An arginine on a short helix of the target, a DUF3037 domain-containing protein, met three residues of the starting antibody's heavy CDR3. Two more arginines shared its helix, beside a largely nonpolar patch of strands.

Target sequence: MPAGEPFAYAVLRVIPDLERGECVNAGVVLFCRRARFLEARTAVDEARLHALAPTADGVAIAAYLRTLELIAAGDPAGGPVAAQEPSERFHWLVAPASTIVQPSTVHTGLTQDAPATLTRLMTRLVG

Starting antibody Fv: VH: QVQLQESGPGLVKPSETLSLTCTVSGGGSLEGGYFWTWIRQSPGKGLEWIGHIFGGEYTEYNPSLKSRLTISIDTSKTQFSLKLSSVTAADTAIYYCVRIDFIRLYLIWGQGTMVTVSS VL: DIQMTQSPSSLSASVGDRVTITCQASQDIYDDLNWYQQKPGKAPKLLIYDSKKLQTGVPSRFSGSGSGTDFTFTISSLQPEDIATYFCQHDYDLPPAFGGGTKVEIK

Here is the predicted structure of the unmutated complex.
């Protein structure tokens, strides 16, 4: 049998000044259909954020990222999108946006342990 | 709009290799979020999943065919292919190529191509 | 390999009738069961995924139910355009496998 299950992920990026386009990686959202796994984890490095944008509202940015985590979890506190099926929630979370939090392009791979893969990606790409 | 079209010989002799190509048109990407899939259908066996290629390099094959089967993708020509060696009459079928969006389960099928294995 | 036993192999019904097709898996596949419609000369079309979830654009007269090993596909009110062969398919492990199909005709 093949060694793993297909998964998709995107990096969640904070772009404090949309015209400049400079970003800080602040999270990962990962979907693995066959594991029935969808989770977004976020972490904002305040020093990197303020070095890039001294006037950025780190508290507001963290609160927005928390909403994305709730949407991925399907928690009603995340609003109407959180009520959709996991595949539709992932699609929404990775759709191109012009807000200060934007997803990267979608990347794919194989995983034998979706939570562990998400942890590794957070460490490598965010941490 | 993405379209898939199978091509290859309609007649193959027993013990030879069946080789099919699926050409993808309409601007679709050959990577990212898709299973590039082969499925066949015969009057006696119905629908049978053959295998797929995912992420440009990861293949999964039907265990019953695995020893004779190669699926590959050529992103420069927007094509993916099937090679099935040592064919017998049991391999006579309509062969479909299928793009499956594994995130949203949207399927795009080719029209199918009939392959007959006969001397 | 997981076998899918689909019944009946064919049926004939009148427009407006409720049509029921069943599939049985040889082992527990949870809800990893799909239903396809195939009209003559055409490739199959996915109608239902994960046992009961309706694919985008599929009429609500189509429904699915069940989990584990026993699954049911229902057309609540058969229409003339529903003449087709219907297949169940598990996607629980390799290889994904299809049932033998049910040919639905209008009498």
């Amino acid at each position: 049998m093949p060694a793993g299950e297909p998964f998709a992920y995107a990096v969640l990026r904070v772009i404090p000044d949309l015209e400049r386009g400079e970003c800080v990686n602040a999270g990962v959202v990962l979907f693995c259909r066959r594991a029935r796994f969808l989770e977004a984890r976020t972490a904002v490095d305040e020093a990197r954020l303020h070095a890039l944008a001294p006037t950025a509202d780190g508290v507001a940015i963290a609160a927005y990222l928390r909403t994305l985590e709730l949407i991925a979890a399907g928690d009603p506190a995340g609003g109407p999108v959180a009520a959709q099926e996991p595949s539709e929630r992932f699609h929404w979370l990775v759709a191109p946006a012009s807000t200060i939090v934007q997803p990267s392009t979608v990347h794919t791979g194989l995983t034998q342990d979706a939570p562990a893969t998400l942890t590794r990606l957070m460490t490598r790409l965010v941490g | 709009q993405v379209q898939l079209q199978e091509s290859g010989p309609g007649l193959v002799k027993p013990s030879e290799t069946l080789s099919l190509t699926c050409t993808v048109s309409g601007g679709g990407s050959l990577e990212g979020g898709y299973f590039w899939t082969w499925i066949r259908q015969s009057p006696g066996k119905g629908l049978e999943w053959i295998g797929h290629i995912f992420g440009g390099e990861y293949t999964e094959y039907n265990p019953s065919l695995k020893s004779r089967l190669t699926i590959s993708i050529d992103t420069s020509k927007t094509q993916f292919s099937l090679k099935l060696s040592s064919v017998t009459a049991a391999d006579t079928a309509i062969y479909y190529c299928v793009r499956i969006d594994f995130i949203r389960l949207y399927l795009i099928w080719g029209q199918g191509t009939m392959v007959t294995v006969s001397s | 390999d997981i076998q899918m036993t689909q019944s009946p192999s064919s049926l004939s019904a009148s427009v407006g009738d409720r049509v029921t097709i069943t599939c049985q898996a040889s082992q527990d596949i949870y809800d990893d069961l799909n239903w396809y419609q195939q009209k003559p000369g055409k490739a199959p079309k996915l109608l239902i995924y994960d046992s009961k979830k309706l694919q985008t654009g599929v009429p609500s007269r189509f429904s699915g139910s069940g989990s584990g090993t026993d699954f049911t596909f229902t057309i609540s009110s058969l229409q003339p355009e529903d003449i087709a062969t219907y297949f169940c398919q598990h996607d629980y492990d390799l290889p994904p496998a299809f049932g033998g199909g049910t040919k639905v005709e209008i009498k």

Numbering runs sequentially along each chain and follows no antibody scheme. That first arginine was target Arg33, and its neighbours were Arg34 and Arg36. The heavy chain also covered target Pro6, Thr108 and Leu110 and reached a second helix at Glu88 and His91. All structures and changes in binding were computed, and none was confirmed by measurement.

## Light Leu94Ile

Following light Leu94Ile in CDR3, the mutant was predicted to bind about as tightly as the starting antibody. Leucine had rested against target Met1, whereas isoleucine only grazed target Arg34. The starting antibody remained the working design.

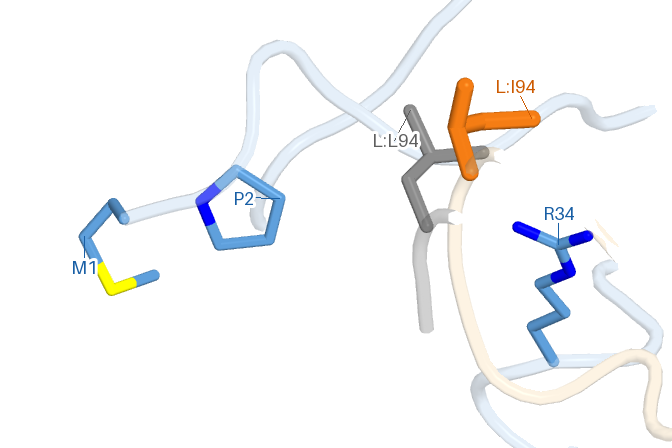
Light Leu94Ile near target Met1, Pro2 and Arg34, with the old side chain gray, the new one orange and target residues blue. Throughout, dashed lines are the polar contacts of just the one model drawn; the text counts only contacts that most of the models share.

## Heavy Leu105Asp

Heavy Leu105Asp, in CDR3, behaved as a compromised binder in the model. Aspartate replaced leucine's packing against target Arg33 with a salt bridge, while heavy Phe102 lost its backbone hydrogen bond to that arginine. A polar group may have fitted poorly here despite the complementary charge, and leucine stayed.

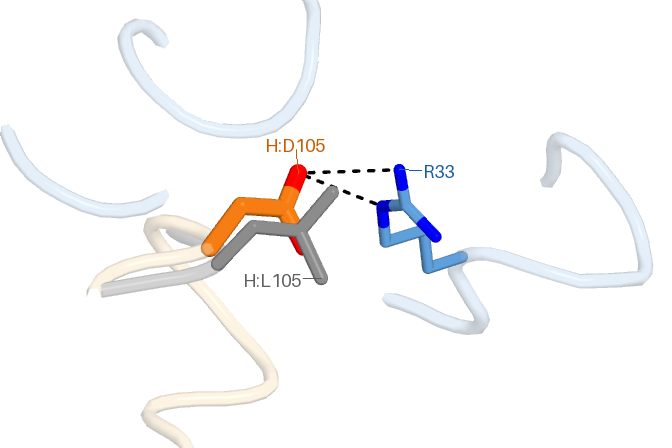
Heavy Leu105Asp beside target Arg33.

## Light Tyr49Lys

The framework mutation light Tyr49Lys appeared to boost predicted binding and entered the working design. Tyrosine had only brushed target Arg33, and lysine found no steady partner, but the pose shifted. Heavy Phe102 left target Thr108 and took over target Ala8 and Phe31 from heavy Ile103, which gained target His91. This repacking may explain the gain, since lysine's own contacts did not.

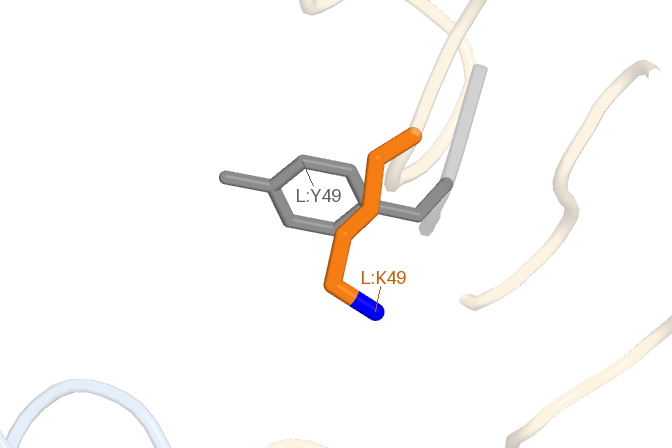
Light Tyr49Lys, with the old binder laid onto the new pose and no target residue close enough to draw.

## Heavy Arg104Tyr

Following heavy Arg104Tyr in CDR3, the mutant was expected to bind far less tightly and was dropped. Arginine had formed a salt bridge with target Glu88 and lain against His91. Tyrosine touched both but carried no charge, suggesting that packing could not replace the ion pair.

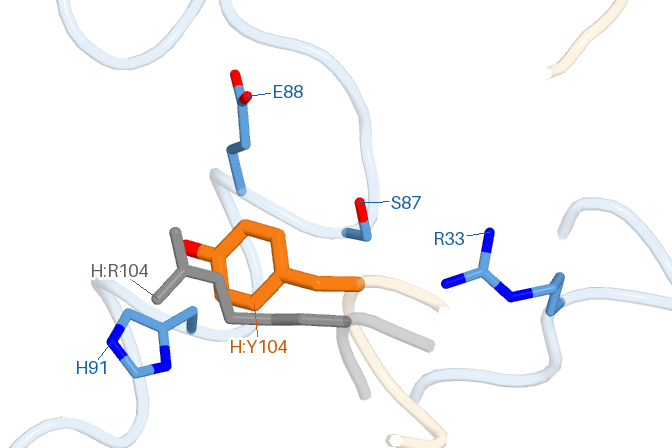
Heavy Arg104Tyr among target Arg33, Ser87, Glu88 and His91.

## Heavy Tyr58Phe

Heavy Tyr58Phe, in CDR2, was modelled as equivalent to the working design and was not adopted. Either ring covered target Pro6 and Leu110, so the hydroxyl seemed dispensable on this nonpolar surface.

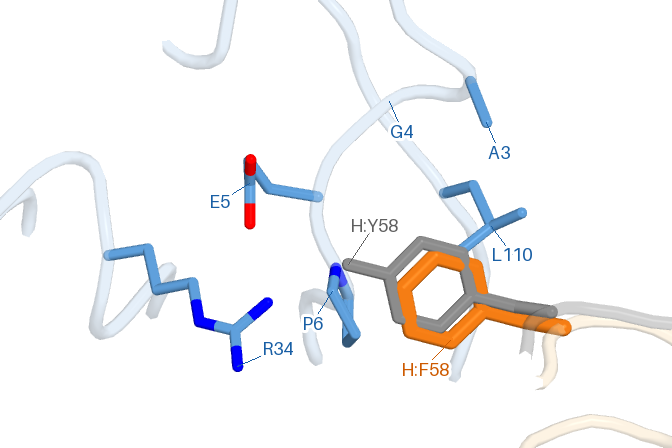
Heavy Tyr58Phe with nearby target residues, including Pro6 and Leu110.

## Heavy Phe54Val

Heavy Phe54Val, also in CDR2, appeared to compromise computed binding and was discarded. Phenylalanine had packed against target Pro6 and Thr108, whereas valine made no lasting contact, probably for lack of reach. Heavy Phe102 also traded target Ala8 and Phe31 for Thr108.

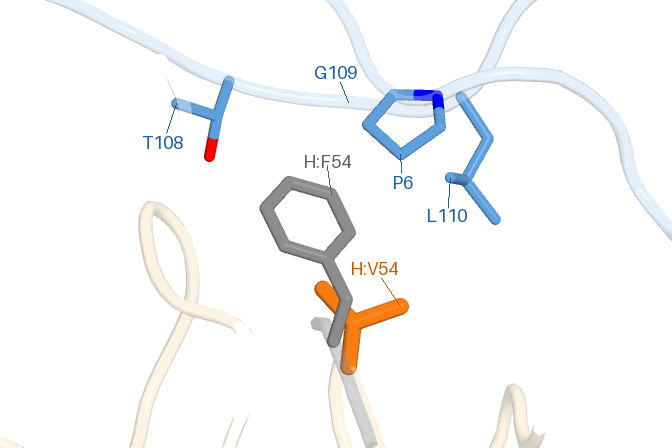
Heavy Phe54Val with target Pro6, Thr108, Gly109 and Leu110.

## Heavy Gly32Asn

With heavy Gly32Asn in CDR1, predicted binding stayed about the same. Asparagine, like glycine, only skimmed target Thr108, and its amide gained no partner on the target. Glycine was retained.

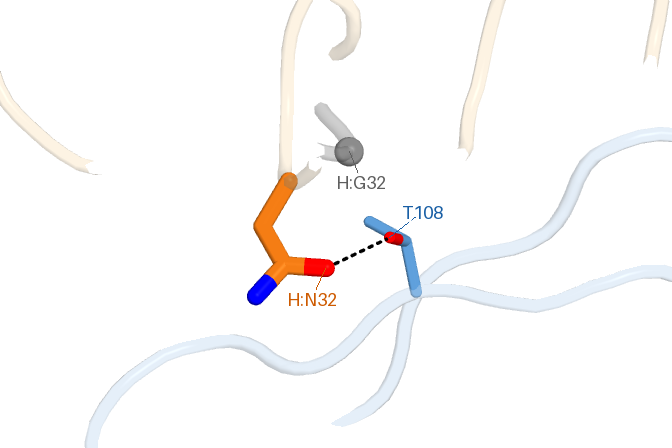
Heavy Gly32Asn beside target Thr108.

## Heavy Leu105Ser

Heavy Leu105Ser behaved as a weaker binder in the model and was set aside. Serine hydrogen-bonded to target Arg33 where leucine had packed. Heavy Phe102 lost target Phe31 and its backbone bond to Arg33, and heavy Ile103 lost target His91. As with aspartate, a polar contact here seemed to unsettle the loop.

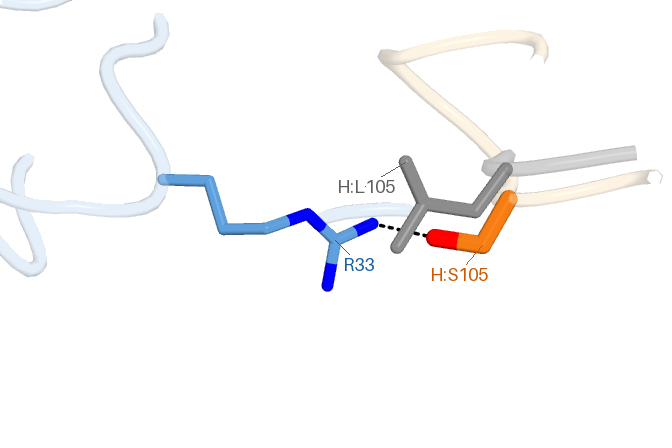
Heavy Leu105Ser beside target Arg33.

## Heavy positions 32, 54, 60 and 105

Together, heavy Gly32Thr, Phe54Val, Glu60Ile and Leu105Asp appeared to compromise predicted binding severely, and none was kept. The mutant could not be placed reliably on the target, so its contacts were unknown. Phe54Val and Leu105Asp had each been unfavorable alone, and Glu60Ile removed a CDR2 salt bridge to target Arg34, but their shares of the loss could not be separated.

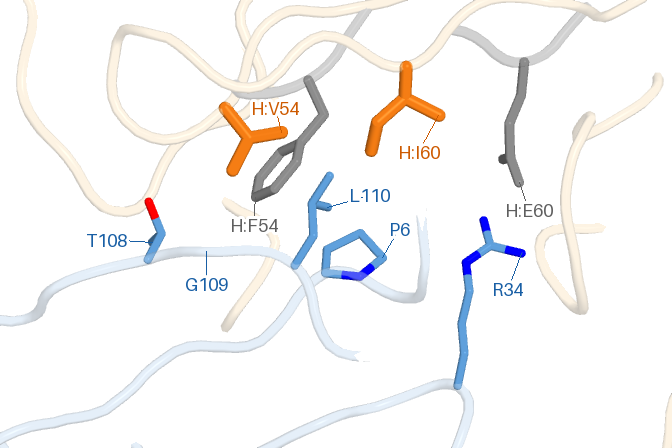
Heavy Phe54Val and Glu60Ile with target Pro6, Arg34, Thr108, Gly109 and Leu110.

## Light Leu94Asp

Following light Leu94Asp, the mutant was predicted to bind more tightly and became the working design. Leucine had by now held target Arg34 through a backbone hydrogen bond, whereas aspartate formed a salt bridge with it. Heavy Arg104 also gained a hydrogen bond to target His91. Isoleucine had earlier made little difference here, which pointed to charge as the useful change.

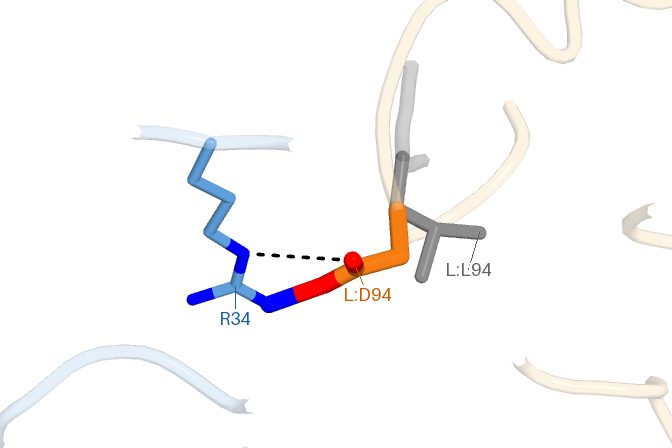
Light Leu94Asp beside target Arg34.

## Heavy positions 32, 54 and 105 with light 94

The mutant combining heavy Gly32Ser, Phe54Trp and Leu105Asp with light Asp94Glu was modelled as a much poorer binder and was rejected. Heavy Ser32 gained a backbone hydrogen bond to target Thr108, heavy Trp54 covered target Pro6, Gly109 and Leu110, and light Glu94 kept the bridge to target Arg34. However, target Arg33 lost both heavy Leu105's packing and heavy Phe102's backbone bond, and heavy Glu60 parted from target Arg34. Leu105Asp was a plausible contributor, given its result alone.

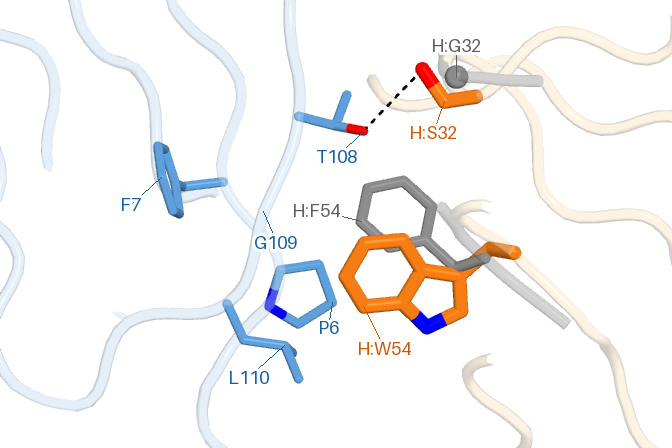
Heavy Phe54Trp and Gly32Ser with target Pro6, Phe7, Thr108, Gly109 and Leu110.

## Heavy positions 103 and 104 with light 31 and 32

Heavy Ile103Thr and Arg104Val with light Asp31Glu and Asp32Asn appeared to weaken computed binding greatly and were not carried forward. In light CDR1, both aspartates had sat near the like-charged target Glu85; their replacements met target Arg36, glutamate faintly and asparagine through a hydrogen bond. In a shifted pose, heavy Thr103 packed against target Phe31 and Phe90 but lacked isoleucine's backbone bond to Arg33. Heavy Val104 still touched target His91 but could not pair with Glu88, a likely cost that this mutant did not isolate.

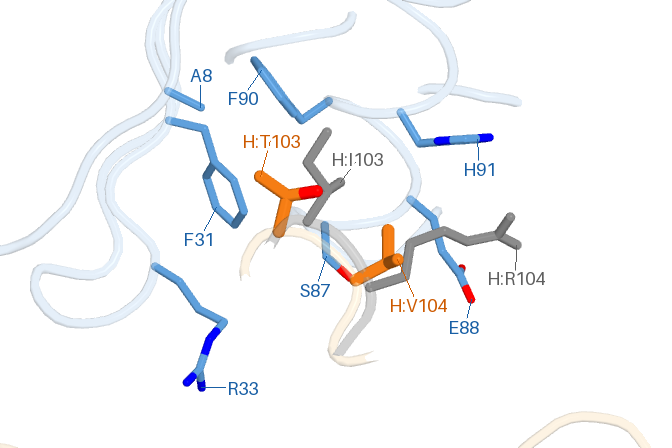
Heavy Ile103Thr and Arg104Val with target residues including Phe31, Arg33, Glu88, Phe90 and His91.

## Heavy positions 33 and 105 with light 32 and 93

Following heavy Gly33Ile and Leu105Gly with light Asp32Tyr and Asp93Ser, tighter binding was predicted, and all four joined the working design. The pose shifted. Light Tyr32, replacing an acid near target Glu85, lay against target Arg33 and Arg34 and hydrogen-bonded to Arg36 and the Arg33 backbone. Tyrosine suits such a cluster, offering a flat face and a polar tip. Heavy Ile33 reached target Val106, whereas glycine had only grazed Thr108.

In exchange, heavy Gly105 made no steady contact, heavy Phe102 lost its backbone bond to target Arg33, and target Arg34 lost its bridges to light position 93 and heavy Glu60. The gains apparently outweighed these losses, though no single mutation could be credited.

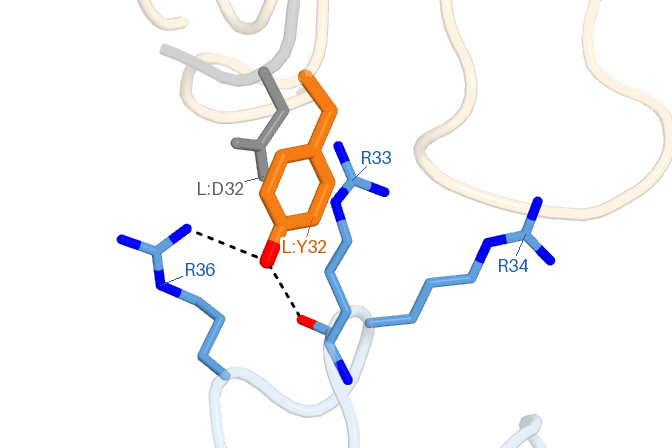
Light Asp32Tyr with target Arg33, Arg34 and Arg36, the old binder laid onto the new pose.

## Heavy Gly32Pro

Heavy Gly32Pro behaved in the model much like the working design and was not kept. Proline packed against target Thr108 and made a backbone hydrogen bond to it, where glycine had hardly touched. The contacts did not explain the lack of benefit.

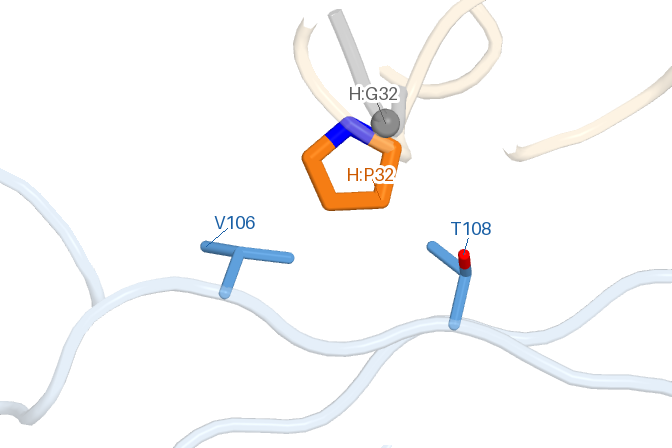
Heavy Gly32Pro near target Val106 and Thr108.

## Heavy Arg104Val

Heavy Arg104Val alone appeared to compromise predicted binding severely, so arginine stayed. Valine merely brushed target Ser87 and His91, giving up the Glu88 salt bridge and both the hydrogen bond and packing with His91. Together with the tyrosine result, this suggested a need for both reach and positive charge.

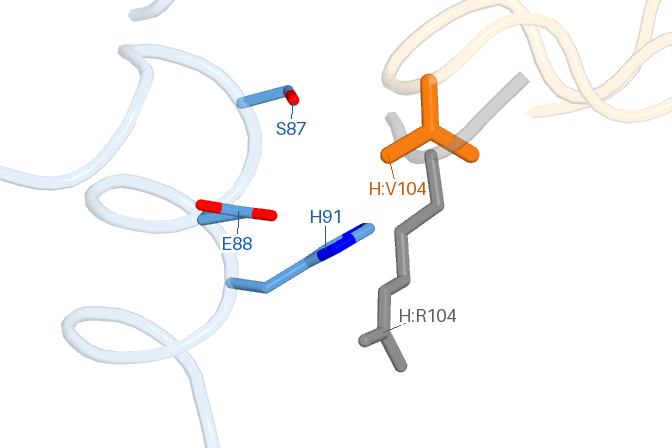
Heavy Arg104Val with target Ser87, Glu88 and His91.

## Heavy Tyr58Asp

Following heavy Tyr58Asp, the mutant was expected to bind far less tightly and was dropped. Tyrosine had covered target Gly109 and Leu110, while aspartate kept only Leu110. Heavy Ile33 also lost target Val106, and heavy Phe102 lost target Ala8 and Phe31. Since phenylalanine had been tolerated, this surface probably preferred a ring to a small charged group.

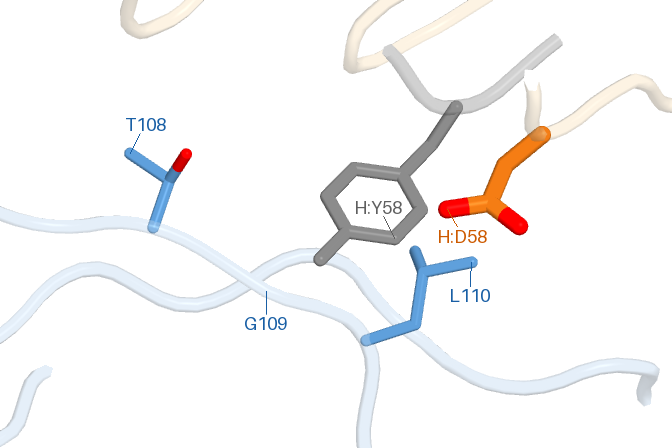
Heavy Tyr58Asp with target Thr108, Gly109 and Leu110.

## The final design and the target's preferences

The best design carried heavy Gly33Ile and Leu105Gly with light Asp32Tyr, Tyr49Lys, Asp93Ser and Leu94Asp. It was predicted to bind far better than the starting antibody, with a confidently modelled interface.

Final sequence: VH: QVQLQESGPGLVKPSETLSLTCTVSGGGSLEGIYFWTWIRQSPGKGLEWIGHIFGGEYTEYNPSLKSRLTISIDTSKTQFSLKLSSVTAADTAIYYCVRIDFIRGYLIWGQGTMVTVSS VL: DIQMTQSPSSLSASVGDRVTITCQASQDIYDYLNWYQQKPGKAPKLLIKDSKKLQTGVPSRFSGSGSGTDFTFTISSLQPEDIATYFCQHDYSDPPAFGGGTKVEIK

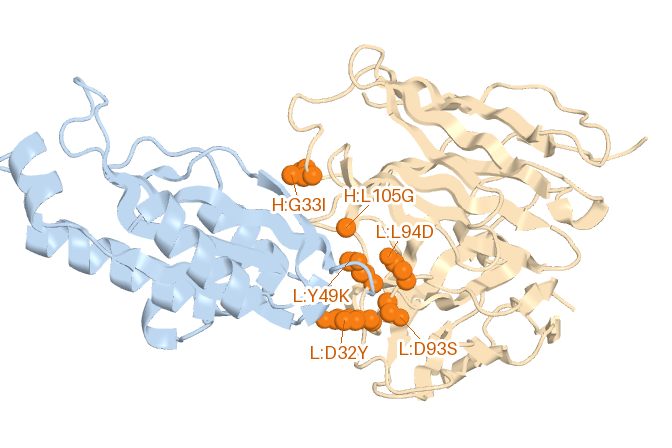
The whole final complex, with the target pale blue, the binder pale orange and side chains that differ from the start as orange spheres.

On the heavy chain, the predictions favored Arg104 facing target Glu88 and His91, and aromatic rings at 54 and 58 over the target's Pro6 and Leu110 patch. Heavy Phe102 and Ile103 supplied further nonpolar packing, though neither was mutated alone. On the light chain, they favored Asp94 beside target Arg34, and Lys49, whose benefit seemed indirect. Light Tyr32 across the arginine helix and heavy Ile33 on target Val106 were supported only as part of a combination.

Single mutations at heavy 32 offered little. The predictions argued against replacing heavy Arg104 with an uncharged residue, trading the heavy CDR2 rings for small or acidic side chains, or putting aspartate or serine at heavy 105, even when these bonded to target Arg33.